How does a binder grip a site made largely of loops, where exposed aromatic rings lie among charged side chains and backbone groups that need partners? That is the problem posed by this DUF1540 domain-containing protein from the Terrabacteria group. All structures and binding effects here are computed, not measured.

The target: MATRVDCNARTCGYNENSKCNKKNIDVEGLFAKSKIGTFCQSFKNPHDSQNLMKEIASEMTGGDNVIHVSCSANYCVYNKDNYCSAREITVGNEEAKYRSETQCDSFKLR

The starting binder, a nanobody numbered sequentially rather than by an antibody scheme: DVQLVESGGGLVQPGGSLRLSCAASESPDFDSRDAWYRQGPGEQRELVAVIYARGRTQYADSVKGRFTISRDNAKNMVYLLMSNLRPEDTAVYYCNREPDTPWGQGTQVTVSS

Predicted complex (target, then binder):
Amino acid sequence: MATRVDCNARTCGYNENSKCNKKNIDVEGLFAKSKIGTFCQSFKNPHDSQNLMKEIASEMTGGDNVIHVSCSANYCVYNKDNYCSAREITVGNEEAKYRSETQCDSFKLR
Amino acid sequence: DVQLVESGGGLVQPGGSLRLSCAASESPDFDSRDAWYRQGPGEQRELVAVIYARGRTQYADSVKGRFTISRDNAKNMVYLLMSNLRPEDTAVYYCNREPDTPWGQGTQVTVSS
């Protein structure tokens, strides 16, 4: 149920010290057979709106970054009923500035 | 709302080339990406290539070095240039804009052995 999420997408407002601090995230990846078809749908760039910082703060964890991951990547070995069963995942890419440029680096083909 | 229509499929010999086209009804958002997928006979659909709104591309390992995805923003077209085609590239090819666009009918590519 709960998954530790390391995250290299520095522009995301939920990223602190390369860890995801959003309590629940959604990963998309339907029909992906590698990490290139996956991305974090929950990514938010606080740059885009004055109200996003408040929204981001309200969705942050208590600081332990063990979070619930919903995932549509139906070919990933860790996908169990559209939830991630991995104990730990890493979300990339370091160069990402938008959610579609992120990816689940822990994806493993079934 | 966004519609993507595939075209350009056909019969080609091994080692040949073919360019697929994807006509989009709208320009991509900064946060979207266009992708090509394929589904071979009796196989599961798989992602082949991705182009992001900012122009970066990624490819499945099975096609890297042989296929090139590109976009013409003035024409709202996405292309897949396929080179050095192999019989295992035989499939229906689909383009799709992520997230949240419906699938089109696709375009058949057949590589005869």
């Amino acid at each position: 149920m709960a998954t530790r999420v390391d995250c290299n997408a520095r522009t995301c407002g939920y990223n602190e010290n390369s860890k995801c601090n959003k309590k629940n995230i959604d990963v998309e990846g339907l029909f992906a057979k590698s990490k290139i078809g996956t991305f974090c749908q929950s990514f938010k760039n606080p740059h885009d709106s004055q109200n996003l910082m408040k929204e981001i703060a309200s969705e942050m964890t208590g600081g332990d970054n063990v979070i619930h991951v919903s995932c549509s990547a139906n070919y990933c070995v860790y996908n169990k009923d559209n939830y991630c069963s991995a104990r730990e995942i890493t979300v990339g890419n370091e160069e990402a500035k938008y959610r579609s440029e992120t990816q689940c680096d822990s994806f493993k083909l079934r | 709302d966004v519609q993507l229509v595939e075209s350009g499929g056909g019969l080609v010999q091994p080692g040949g080339s073919l360019r697929l086209s994807c006509a989009a009804s709208e320009s991509p958002d900064f946060d979207s990406r266009d992708a090509w997928y394929r589904q071979g006979p009796g196989e599961q659909r798989e992602l082949v290539a991705v182009i992001y709104a900012r122009g970066r591309t990624q490819y499945a390992d099975s096609v890297k070095g042989r296929f090139t995805i590109s976009r013409d923003n003035a024409k709202n077209m996405v292309y897949l240039l396929m080179s050095n085609l192999r019989p295992e590239d035989t499939a229906v090819y689909y383009c799709n804009r992520e997230p949240d666009t419906p699938w089109g009918q696709g375009t058949q590519v057949t590589v005869s052995s």

Each candidate mutates the best design so far and is compared with it.

In CDR1, binder F30 rests on target Y98, and binder D31 forms a salt bridge with target R99. In which direction does F30Y+D31T push binding?

Prediction: downward. No reliable pose emerges. Losing the charge pair is a plausible cause, though the added hydroxyl at position 30 may contribute.

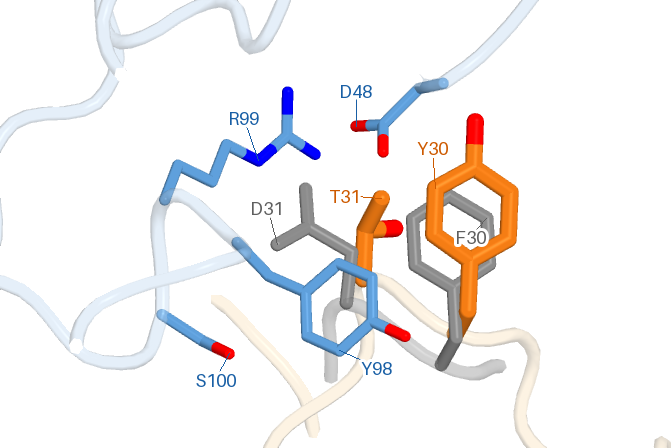
F30Y+D31T near target Y98 and R99, with old side chains gray, new ones orange and target residues blue. These views use one predicted model apiece and draw its polar contacts as dashes; the discussion ignores those that don't recur across predictions.

Binder Y52 in CDR2 lies against target S100 and E101, while P99 in CDR3 only grazes the target. Does Y52R+P99N compromise binding?

Prediction: no, it improves it, and both mutations are kept. R52 hydrogen-bonds to the backbone of target I36 and S100, while N99 makes only glancing contact. Binder E98 also gains a salt bridge with target R99. Arginine's long reach and multiple donors probably suit exposed carbonyls, although neither mutation is tested alone.

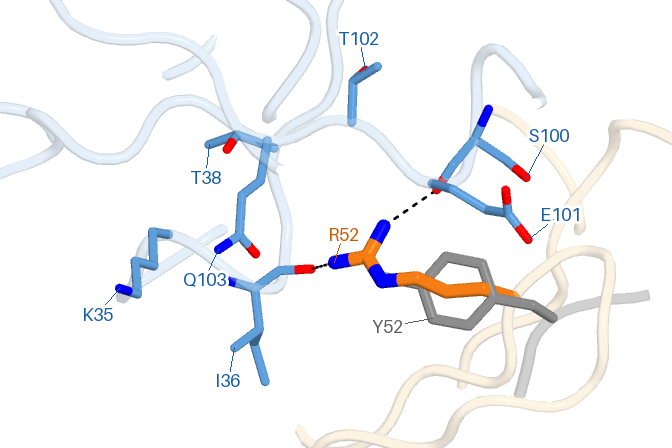
Y52R near target I36, S100 and E101.

In CDR1, binder S32 brushes target S100, and R33 contacts target F39 and S100. Which way does binding move for S32A+R33M?

Prediction: sharply upward, so both are carried forward. A32 remains peripheral, M33 packs against target F39, and binder R52 adds backbone hydrogen bonds to target T38 and T102. Perhaps methionine suits the ring while removing a positive charge near R52.

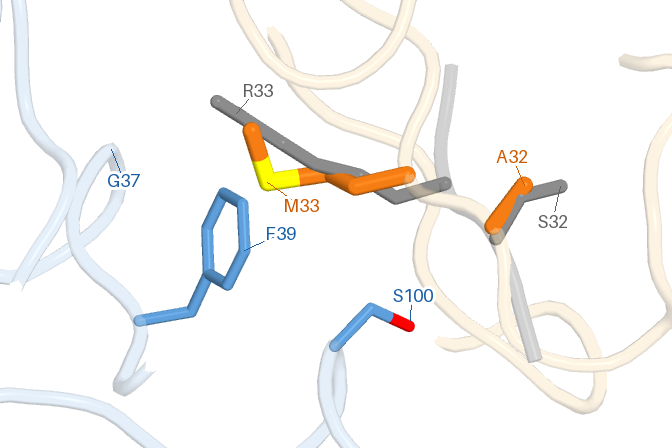
S32A+R33M near target F39 and S100.

Binder R52 now ties into the target's backbone, and Q58, also in CDR2, sits on target I36. Assume R52F+Q58K is introduced. Does binding drop?

Prediction: yes, steeply. The binder has no dependable placement. Phenylalanine cannot donate arginine's hydrogen bonds, a likely cost, but the lysine may hurt too.

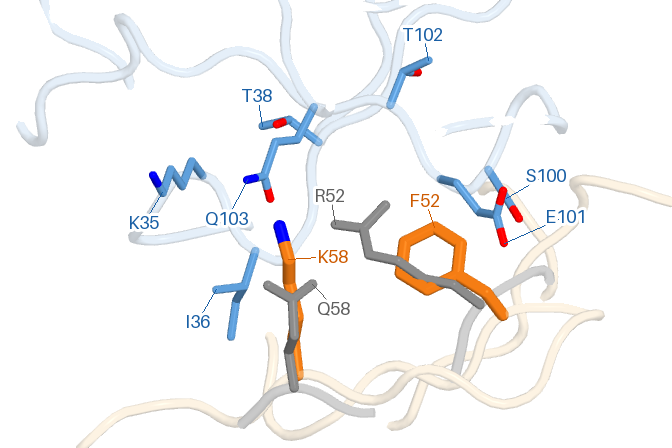
R52F+Q58K laid onto the earlier design's pose, near target I36, S100 and T102.

In CDR2, binder A53 nestles against target Y98 and E101, its backbone hydrogen-bonding to target S100. Binder R56 hardly reaches target N93 and E101. Where does A53F+R56H send binding?

Prediction: far downward. The pose becomes uncertain. A ring may not fit where a methyl group sits, although R56H could share the blame.

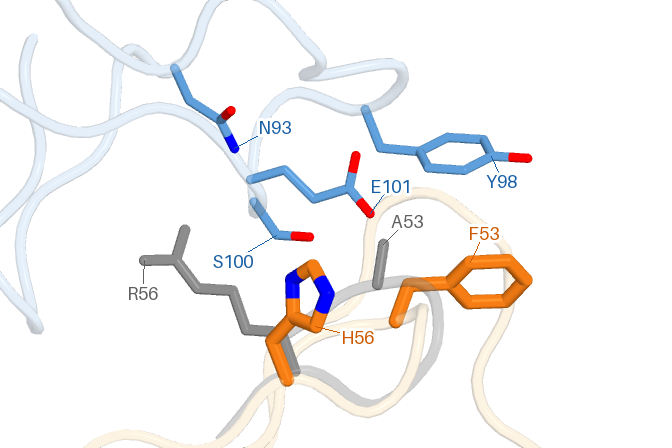
A53F+R56H near target N93, Y98 and E101.

Return to binder Q58, resting on target I36. Does Q58D weaken binding?

Prediction: no, it strengthens it, and the mutation stays. D58 still touches target I36, while binder R52 loses its bonds to target T38 and T102. The contacts do not explain this gain.

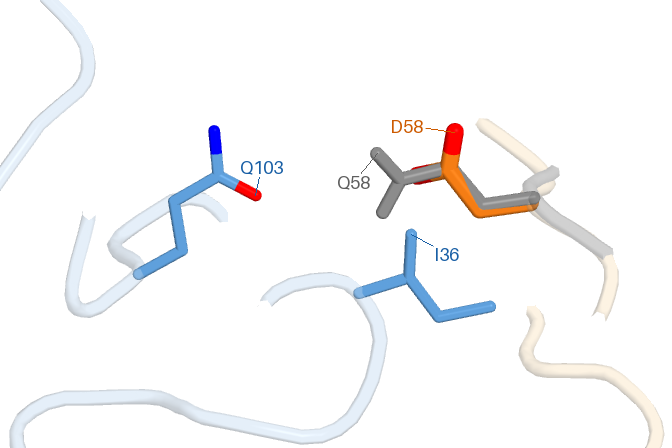
Q58D near target I36 and Q103.

Binder A53 still sits against target Y98 and E101, with R56 at the fringe. What is the direction of any change for A53Y+R56Y?

Prediction: strongly downward. Y53 keeps target Y98 but loses E101 and the S100 hydrogen bond, and Y56 barely meets the target. Binder R52 and N99 lose backbone bonds to target I36 and L30, respectively. Bulk at 53 may be prying the interface apart.

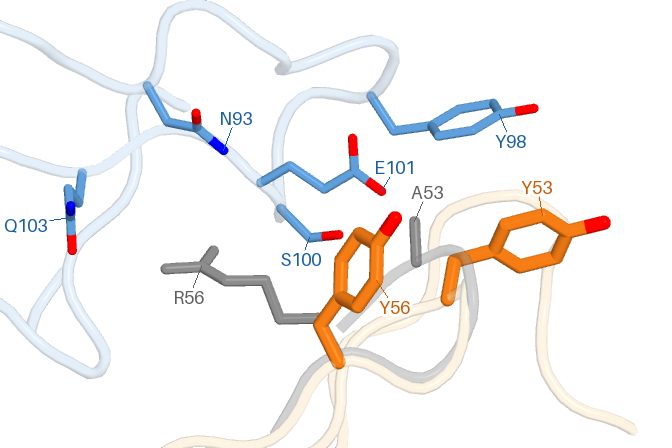
A53Y+R56Y near target Y98, S100 and E101.

Binder R52 and A53 both hydrogen-bond to target S100. Suppose we make R52T+A53V. Does binding fall?

Prediction: yes, a long way. No convincing pose is found. Threonine is probably too short to bridge target I36 and S100, and branched valine may crowd its neighbors.

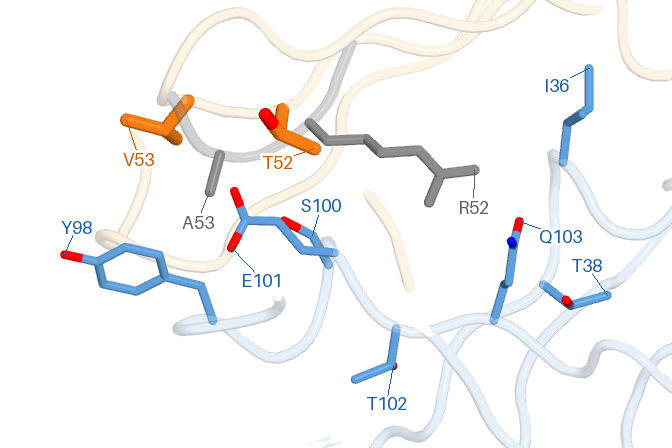
R52T+A53V laid onto the earlier design's pose, near target I36, Y98 and S100.

Binder F30 and M33 lie against target Y98 and F39, respectively. In which direction does F30Y+M33N push binding?

Prediction: downward. Y30 keeps target Y98 and adds a hydrogen bond to target D48, but N33 leaves F39 for target S100. The new bond may not repay the lost hydrophobic packing.

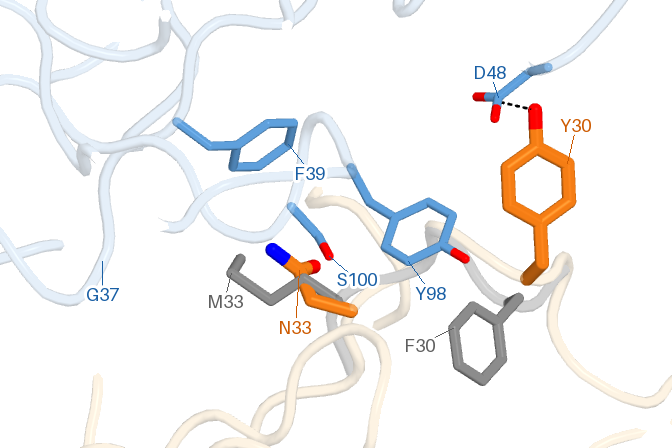
F30Y+M33N near target F39, D48 and Y98.

Binder F30 and A53 both touch target Y98. Does F30I+A53G compromise binding?

Prediction: yes, it does. I30 still meets target Y98. G53 retains the backbone bond to target S100 but no longer packs against Y98 or E101, suggesting that alanine's methyl group fills useful space.

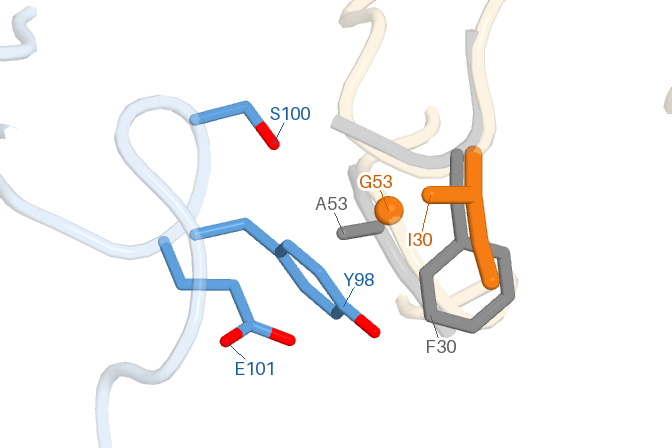
F30I+A53G near target Y98, S100 and E101.

Now take binder F30 alone, on target Y98. Which way does binding move for F30V?

Prediction: there is essentially no change, and F30 stays. Valine preserves the contact, so a ring seems unnecessary here. That points toward glycine as the previous candidate's weakness.

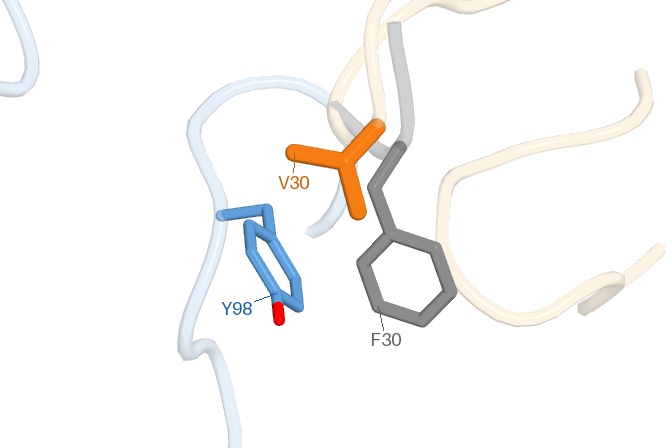
F30V beside target Y98.

Binder R52 bonds to the backbone of target I36 and S100, and D58 touches the same I36. With R52V+D58Y, does binding drop?

Prediction: yes, heavily. The complex has no trustworthy pose. Valine offers no side-chain donors and tyrosine adds bulk, so either could be responsible.

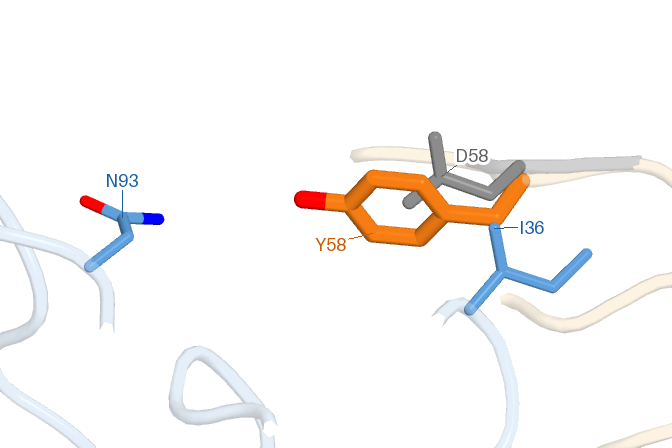
D58Y laid onto the earlier design's pose, near target I36 and N93.

Binder F30 leans on target Y98, while A32 only skims target S100. Where does F30V+A32Q send binding?

Prediction: it stays about level, and neither mutation is kept. V30 holds target Y98, Q32 grazes target R99 and S100, and binder N99 loses its bond to target L30. Position 32 seems peripheral enough to accept a longer side chain.

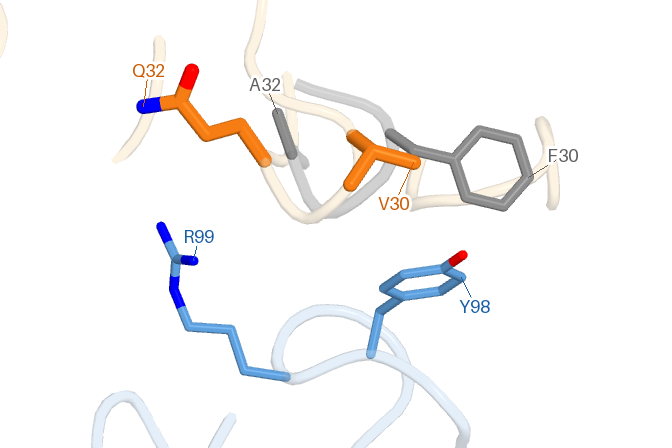
F30V+A32Q near target Y98 and R99.

Consider binder D58 by itself, against target I36. Does D58Y impair binding?

Prediction: yes, severely. Again no pose is credible. Added bulk or lost negative charge could explain it. Since this mutation suffices, R52V+D58Y tells us little about position 52.

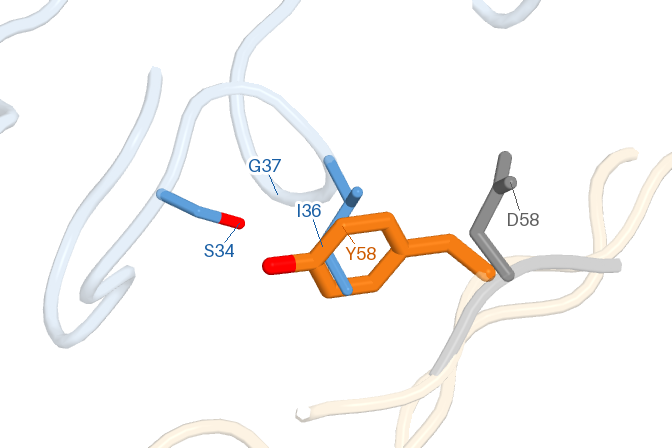
D58Y laid onto the earlier design's pose, near target S34, I36 and G37.

Binder M33 packs against target F39, and Y59 in CDR2 scarcely touches target I36. What is the direction of any change for M33D+Y59F?

Prediction: steeply downward. The placement is unreliable. A carboxylate is probably a poor partner for the face of target F39, though Y59F is not tested separately.

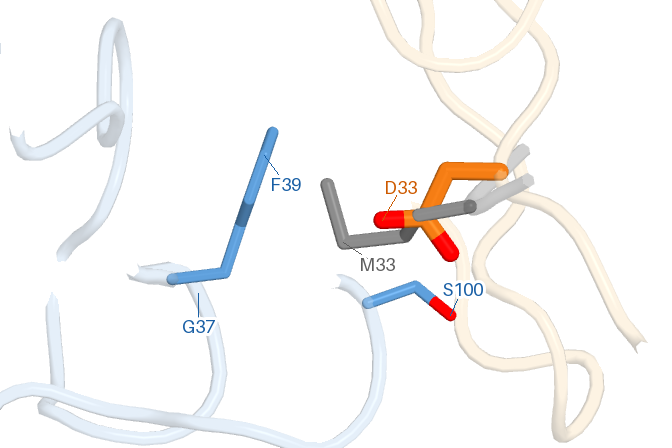
M33D near target G37, F39 and S100.

Binder R54 in CDR2 forms a salt bridge with target E101, bonds to the backbone of target E95, and contacts target Y98 and the like-charged K97. Binder N99 bonds to the backbone of target L30. Assume R54G+N99E. Does binding drop?

Prediction: yes, it declines. G54 barely reaches target E101, E99 has no lasting contact, and binder A53 loses its packing on E101. Either loop's lost anchor could account for the decline.

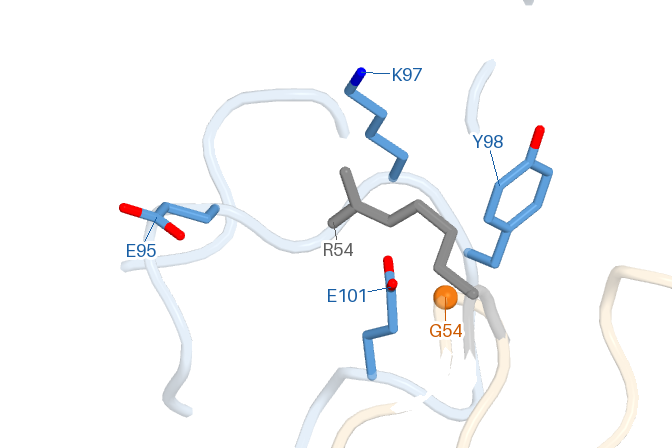
R54G near target E95, K97, Y98 and E101.

The best design overall carries S32A+R33M+Y52R+Q58D+P99N. It has a confidently modelled interface and is predicted to bind far better than the start.

Its sequence: DVQLVESGGGLVQPGGSLRLSCAASESPDFDAMDAWYRQGPGEQRELVAVIRARGRTDYADSVKGRFTISRDNAKNMVYLLMSNLRPEDTAVYYCNRENDTPWGQGTQVTVSS

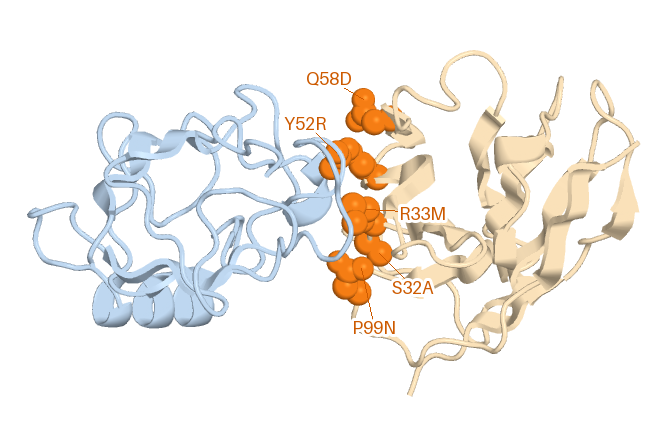
The final complex, target pale blue and binder pale orange, with side chains that differ from the start as orange spheres.

What, then, does this target want? The predictions favor arginine at binder position 52 to reach the backbone of target I36 and S100, alanine at 53 against target Y98, methionine at 33 on target F39, and aspartate at 58 beside target I36. They also favor retaining binder D31 and R54, paired with target R99 and E101, and N99 beside target L30. Only position 58 among these is tested alone.

The binder's framework, never mutated, supplies Y37, R45 and W103 around target F31, while L47 pairs with that residue's backbone. Binder position 30 accepts phenylalanine or valine, and 32 appears tolerant. The predictions disfavor tyrosine at 58 and, less certainly, glycine or larger side chains at 53, short polar residues at 33, and giving up arginine at 52.